User: The target is a nucleic acid-binding protein from Coemansia, possibly one domain of it: MFRSALACVSKPTGLTAGPMMNQKRGVQIFMNKAILIGNVGSDVKEFETKNGKMRATFPLATSNRYKDKEGNTLEQTSWHRIALGSTLAERAMRIIQKGAVVQVEGSIRYYTFTNKDGVEVNGSEINGSSFQVLSFPKRKTDEEGQDEDHTAEINTENS

The starting design is a 64-residue minibinder: MEFKGKMQRGKYVLDLWDNGEDYVVFLKYDDGLIPLNLPKEKVDNDEEYLDKVFDAMIEYVKNQ

Folding the sequences together gives this model.
């Protein structure tokens, strides 16, 4: 947090002459920011890191429209792993459900999957700094209950 | 996307989908799901590549 403008000067006030040109700026000189809006692909999975900190993850789908070589309008879906820490993870576990529309802001993190033979596979994730649920899904398939009497659901040919 | 197949090792399942330009795999474990985009070249040119990816993803989730 670089917001303590009045408290940013940690130097003794009695030695301000001349050193102003040597003081480094606290300005950020690089940026790593991702902003995504998309559909949640599964329920949120929580886990505890080796350091005992809570984390949560879920897949987020985003789509772009574009034209192919023949001029047809196509839609390309990209899948992103969202990772949330600490209090964001706890809130995500409570309110993010499969099928929700969620906005996520964060930074892009790259990491390596390594198998037992030392083979490396590169992956990426969004290290989330905030999120907002924009739309909640309809009732999930693991309802308490009784759906057998609603034949339309049983006989749907969604294959 | 078009489903291409799946692999299973104990509680871990890896689904493979054709996403047009790339393949996408989904590692499912303990109600979690991790997506990973893979270049079709690597998957198509190495019959063992997907097995290696599966192993690597399993190790990753065990150690996170």
């Amino acid at each position: 947090m670089f917001r303590s403008a009045l408290a940013c000067v940690s130097k003794p006030t009695g030695l301000t002459a001349g050193p102003m040109m040597n003081q480094k700026r606290g300005v950020q000189i690089f940026m790593n920011k991702a902003i995504l809006i998309g559909n949640v692909g599964s329920d949120v999975k929580e886990f505890e890191t080796k350091n005992g900190k809570m984390r949560a993850t879920f897949p987020l789908a985003t789509s772009n429209r574009y034209k192919d070589k023949e001029g047809n309008t196509l839609e390309q879906t990209s899948w992103h792993r969202i990772a949330l820490g600490s209090t964001l993870a706890e809130r995500a576990m409570r309110i993010i459900q499969k099928g929700a529309v969620v906005q996520v802001e964060g930074s892009i993190r790259y990491y390596t999957f390594t198998n037992k033979d030392g083979v490396e596979v590169n992956g990426s994730e969004i290290n989330g700094s905030s999120f907002q649920v924009l739309s909640f899904p309809k009732r999930k398939t693991d309802e308490e209950g009784q759906d057998e009497d609603h034949t339309a659901e049983i006989n749907t040919e969604n294959s | 996307m078009e489903f291409k197949g799946k692999m299973q090792r104990g509680k871990y399942v890896l689904d493979l989908w054709d996403n047009g330009e790339d393949y996408v795999v989904f590692l499912k474990y303990d109600d979690g799901l991790i997506p990973l985009n893979l270049p079709k070249e690597k998957v198509d040119n190495d019959e063992e590549y997907l097995d290696k990816v599966f192993d690597a993803m399993i190790e990753y989730v065990k150690n996170q």

How does it sit?

Reply: Structures and binding effects here all come from computation, not measurement. The binder's fourth strand lays L33, I34 and P35 across a target patch formed by S42, P59, W79 and R81. Binder M1, V24 and F26 also gather around W79. The binder's second helix, including A56 and Y60, rests along target Y111 to V121.

User: What do the binder swaps L33F and K52H do?

Reply: Predicted affinity is higher, so this becomes the running best. On strand 4, F33 keeps leucine's contacts with target S42 and P59, and its broader ring reaches G41 and W79. In the helix, H52 retains the contact with target V119, meets D117 and adds hydrogen bonding to N115. Either swap could be responsible.

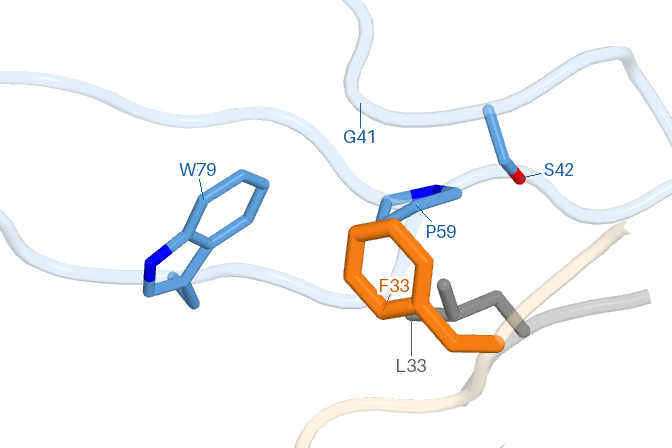
L33F beside target G41, S42, P59 and W79, with the old side chain gray, the new one orange and target residues blue. Here and below, any dashes link polar atoms that lie close in one sampled model; only those that persist from model to model count as bonds in the text.

User: On top of that, D31S, I34F and V53I?

Reply: The modelled interface improves, and all three are carried forward. Loop residue D31 pairs with target K45 but sits near the like-charged D43, so serine gives up an attraction and a repulsion together. F34 stays against target R81, while I53 and the unchanged L36 settle onto target V121. Snugger hydrophobic contact may contribute.

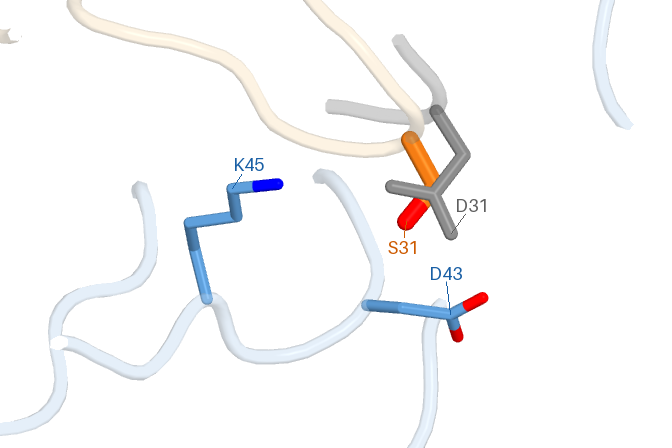
D31S near target D43 and K45.

User: How about M1H, W17N and Y60I?

Reply: This scores far below the running best, with no reliable placement on the target. Beforehand, M1 lies against target W79, W17 against T151, and Y60 against Y111 and F113. Stripping out two aromatic rings plausibly costs contact surface, though no single swap can be blamed.

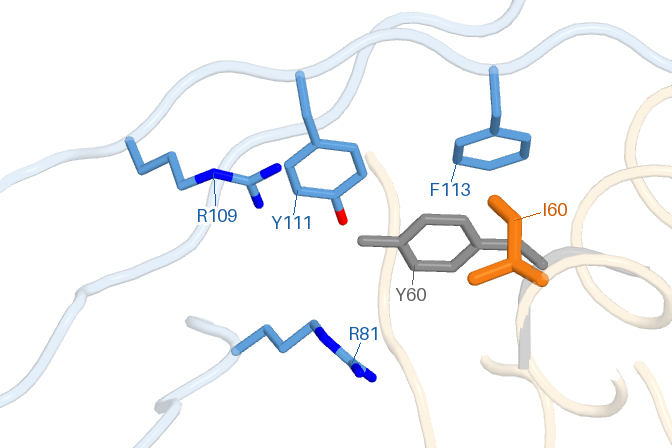
Y60I, laid onto the earlier design's pose, with target R81, R109, Y111 and F113.

User: And N19E, L36R and A56I?

Reply: They are predicted to be severely damaging, and the binding position becomes uncertain. In the running best, N19's backbone hydrogen-bonds to target Q76, L36 meets V121, and A56 nestles against F113 and N115. Arginine may bring charge into a greasy contact, and isoleucine may crowd alanine's space.

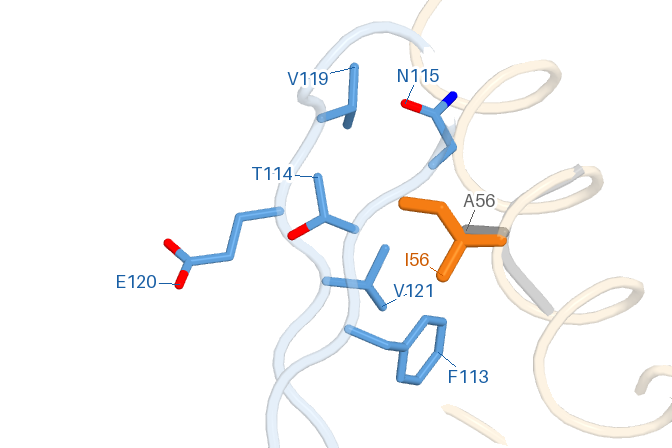
A56I, laid onto the earlier design's pose, amid target F113, N115, V119 and V121.

User: What happens with F26Y, S31M and A56S?

Reply: Predicted affinity is much lower, with no dependable pose. The swaps add hydroxyls where F26 meets target W79 and A56 meets F113, and lengthen a residue that only grazes target S42 and D43. Burying a hydroxyl without a partner can be costly, but that is only a possible cause.

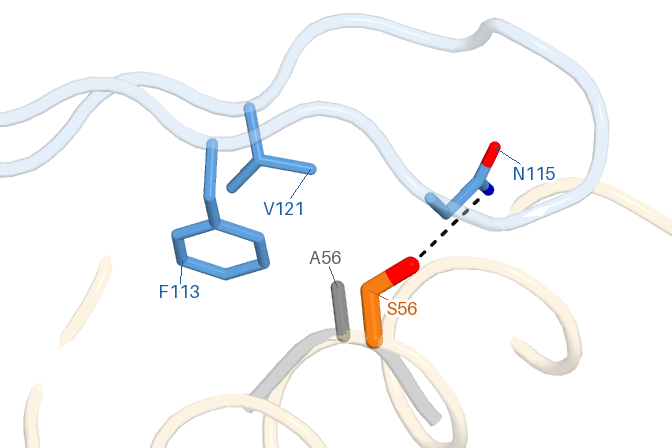
A56S beside target F113, N115 and V121.

User: Suppose the trial is W17Y, F34L and Y60F?

Reply: That is computed to be strongly unfavorable, and the new contacts are unresolved. The changes look conservative, yet they shrink the ring against target T151, remove the ring against R81, and take the hydroxyl from the residue beside Y111 and F113. Similar chemistry may not be enough to preserve the fit.

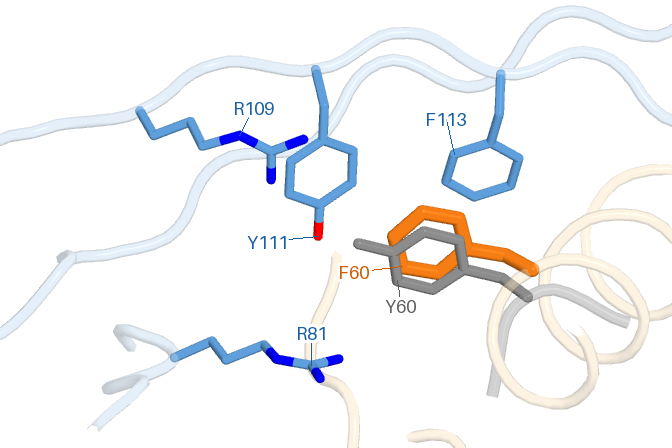
Y60F near target R81, R109, Y111 and F113.

User: What about Y29S, G32Q and H52G?

Reply: The modelled interface improves greatly, making this the running best. Position 29 skims target K45 before and after. Q32 supplies a side chain that hydrogen-bonds to target R81, whereas G52 gives up histidine's bonds to N115 and D117.

The binder also shifts. V24 gains contact with target W79, F34 with Y111 and A56 with V119, while D30 loses its salt bridge to K45 and I53 eases off V121. The gain may come from this reseating as much as from the new bond.

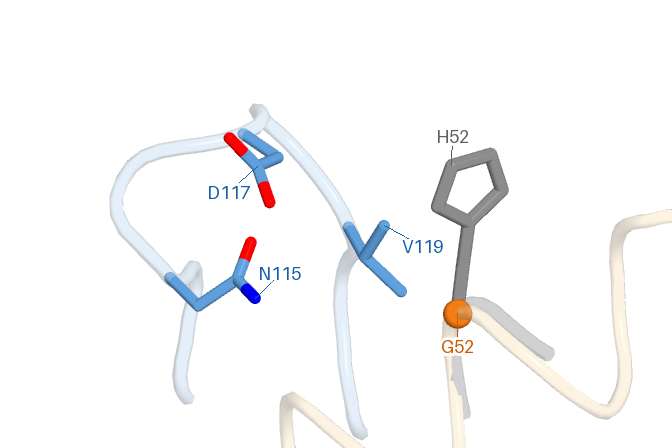
H52G beside target N115, D117 and V119.

User: From there, F26H, K28P and G52K?

Reply: Predicted affinity drops sharply, and no trustworthy arrangement emerges. Histidine puts a more polar ring against target W79. K28 has no steady target contact, but proline could disrupt its strand. Lysine, the starting residue at 52, may no longer fit beside target V119 after the shift.

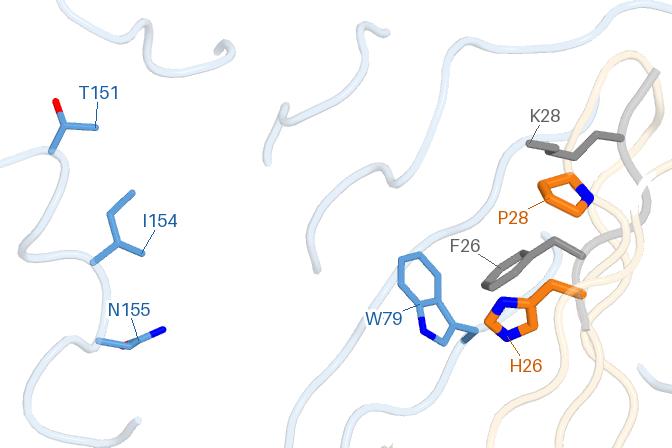
F26H and K28P with target W79, T151, I154 and N155.

User: How do F33V, D55M and E59W fare?

Reply: Far below the running best, without a credible docked structure. F33 now spans target S42, K45, P59 and T151, a reach valine is unlikely to match. In the helix, D55 only brushes target N115, while E59 rests on F113 and N115, where tryptophan might be too bulky.

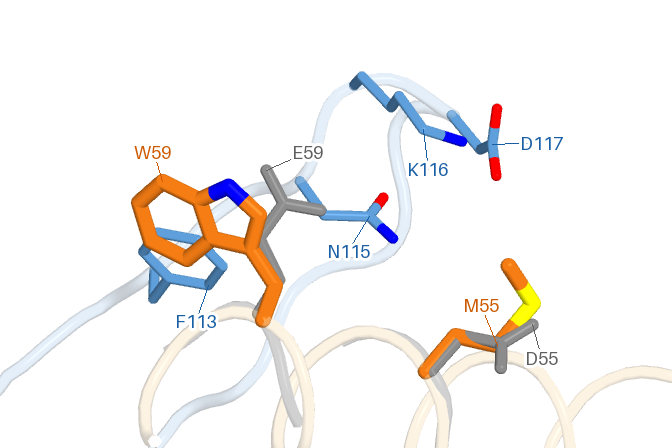
E59W and D55M, laid onto the earlier design's pose, near target F113, N115, K116 and D117.

User: And N19S with F33L?

Reply: The modelled interface deteriorates badly. S19 keeps asparagine's hydrogen bond to the target T77 backbone and adds contact there. L33, however, holds S42 and P59 while losing K45 and T151, and binder A56 and E59 lose target contacts too. The smaller side chain at 33 is a plausible cause, though not isolated.

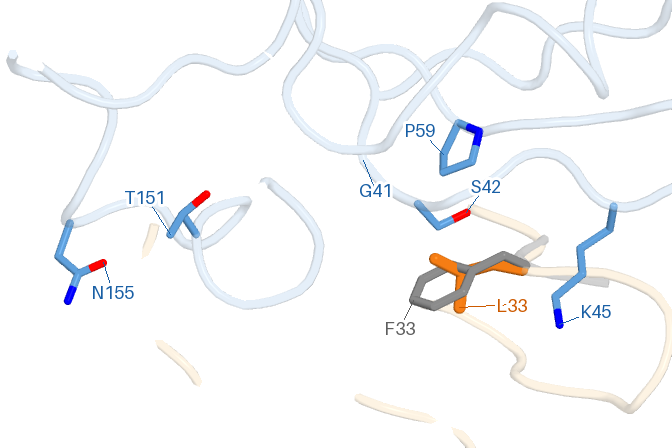
F33L among target G41, S42, K45, P59, T151 and N155.

User: What comes of S29T, Q32A and I53K?

Reply: The combination is predicted to be very damaging. T29 remains marginal at target K45, and alanine cannot make Q32's hydrogen bond to R81. Binder F34 also leaves target Y111, and P35 leaves P59. New hydrogen bonds, from K53 to the target E120 backbone and from F33's backbone to R81, apparently do not compensate.

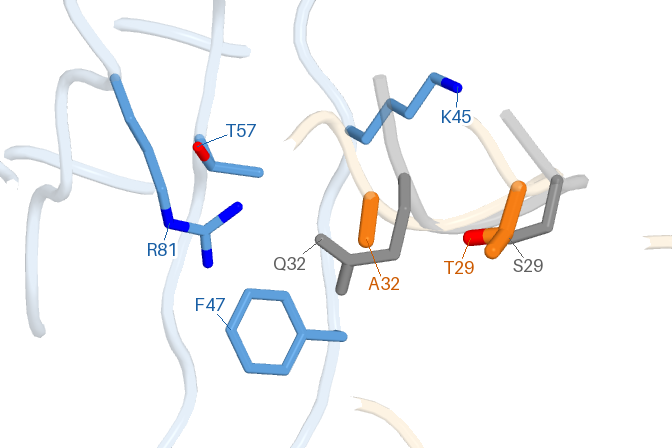
Q32A and S29T near target K45, F47, T57 and R81.

User: Consider S31I, F33L and L36T.

Reply: Predicted affinity is far lower. I31 gains contact with target F47, but L33 keeps only P59, and the smaller, more polar T36 scarcely reaches V121. Binder N19 also loses its bond to target T77. Thinning strand 4's hydrophobic side chains may outweigh the added contact.

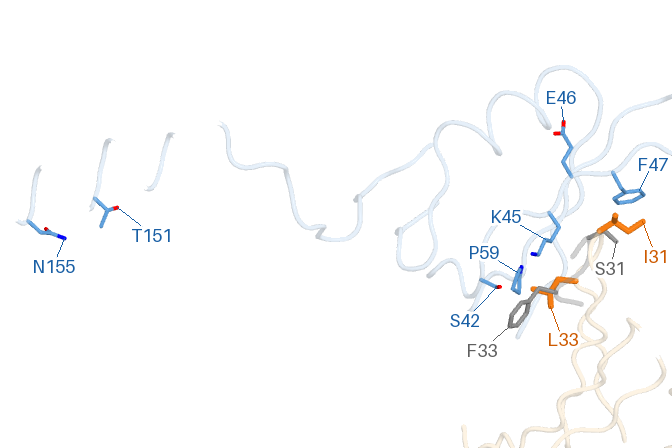
F33L and S31I with target S42, K45, F47, P59 and T151.

User: What about K6R and E21G?

Reply: They are computed to be highly unfavorable. K6 in strand 1 and E21 in a loop make only glancing contact with target N158 and Q76, respectively, and their replacements have no steady partners. Such small contact changes do not explain the result.

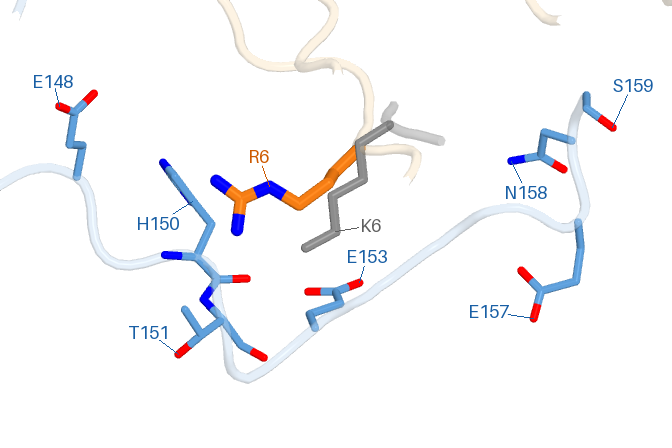
K6R near target H150, T151, E153 and N158.

User: And K28L with Q32K?

Reply: This pair scores far below the running best and cannot be placed with confidence. K28 has no lasting target contact to lose. Lysine at 32 cannot accept a hydrogen bond from target R81 as glutamine can, and its positive charge might repel that arginine.

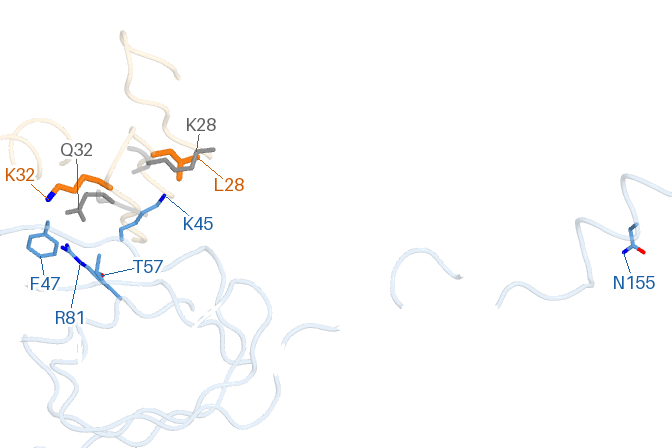
Q32K and K28L with target K45, F47, T57, R81 and N155.

User: How does the design take F26Y and F34W?

Reply: The modelled interface deteriorates markedly, although both rings keep their partners. Y26 stays on target W79 and adds I154, and W34 stays on R81 and Y111. But the binder moves, separating N19 from target T77, F33 from S42 and P35 from P59. The larger side chains may push neighbors out of register.

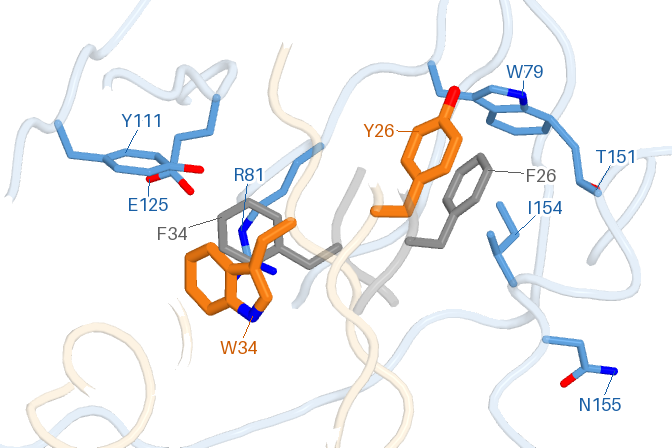
F26Y and F34W with target W79, R81, Y111 and I154.

User: What do F26N, K28N and D30E give?

Reply: Much lower predicted affinity. N28 gains a hydrogen bond to target K45, which E30, like D30, only skirts. N26 loses the ring's contact with target W79, binder V24 also comes away from it, and P35 leaves P59. The added polar contact seems a poor substitute for covering the tryptophan.

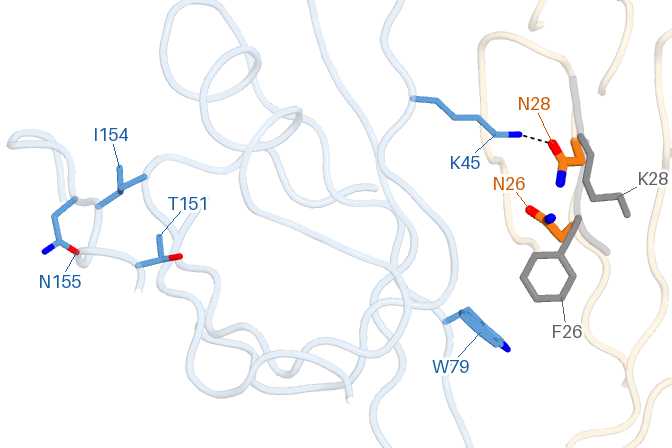
F26N and K28N near target K45, W79, T151, I154 and N155.

User: Which design is best overall?

Reply: The one from the Y29S, G32Q and H52G trial, which also carries D31S, L33F, I34F and V53I. It scores far above the start, with a confidently predicted interface.

Its sequence is: MEFKGKMQRGKYVLDLWDNGEDYVVFLKSDSQFFPLNLPKEKVDNDEEYLDGIFDAMIEYVKNQ

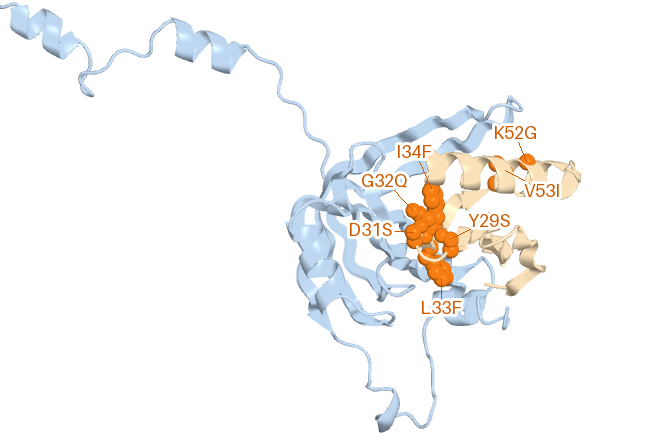
The final complex, with the target pale blue, the binder pale orange and side chains differing from the start as orange spheres.

User: So what does this target want from a binder?

Reply: The predictions favor hydrophobic cover for target W79 and P59, supplied by binder M1, V24, F26, F33 and P35. They also favor F34 against target R81 and Y111, L36 against V121, and a neutral hydrogen-bonding side chain, Q32, facing R81. Binder N19 secures the target T77 backbone.

Along the helix, the favored arrangement has small G52 and A56 near target V119, and E59 against F113 and N115. Y60 lies on target Y111 and F113 while hydrogen-bonding to R109, and Q64 ties into F47, K50 and R81.

The predictions argue against shrinking F33, replacing F26 or Y60, enlarging F34 or A56, and putting positive charge at 32 or 36. Because every trial combines swaps, these preferences are inferences about each position, and an added contact is no guarantee of higher predicted affinity.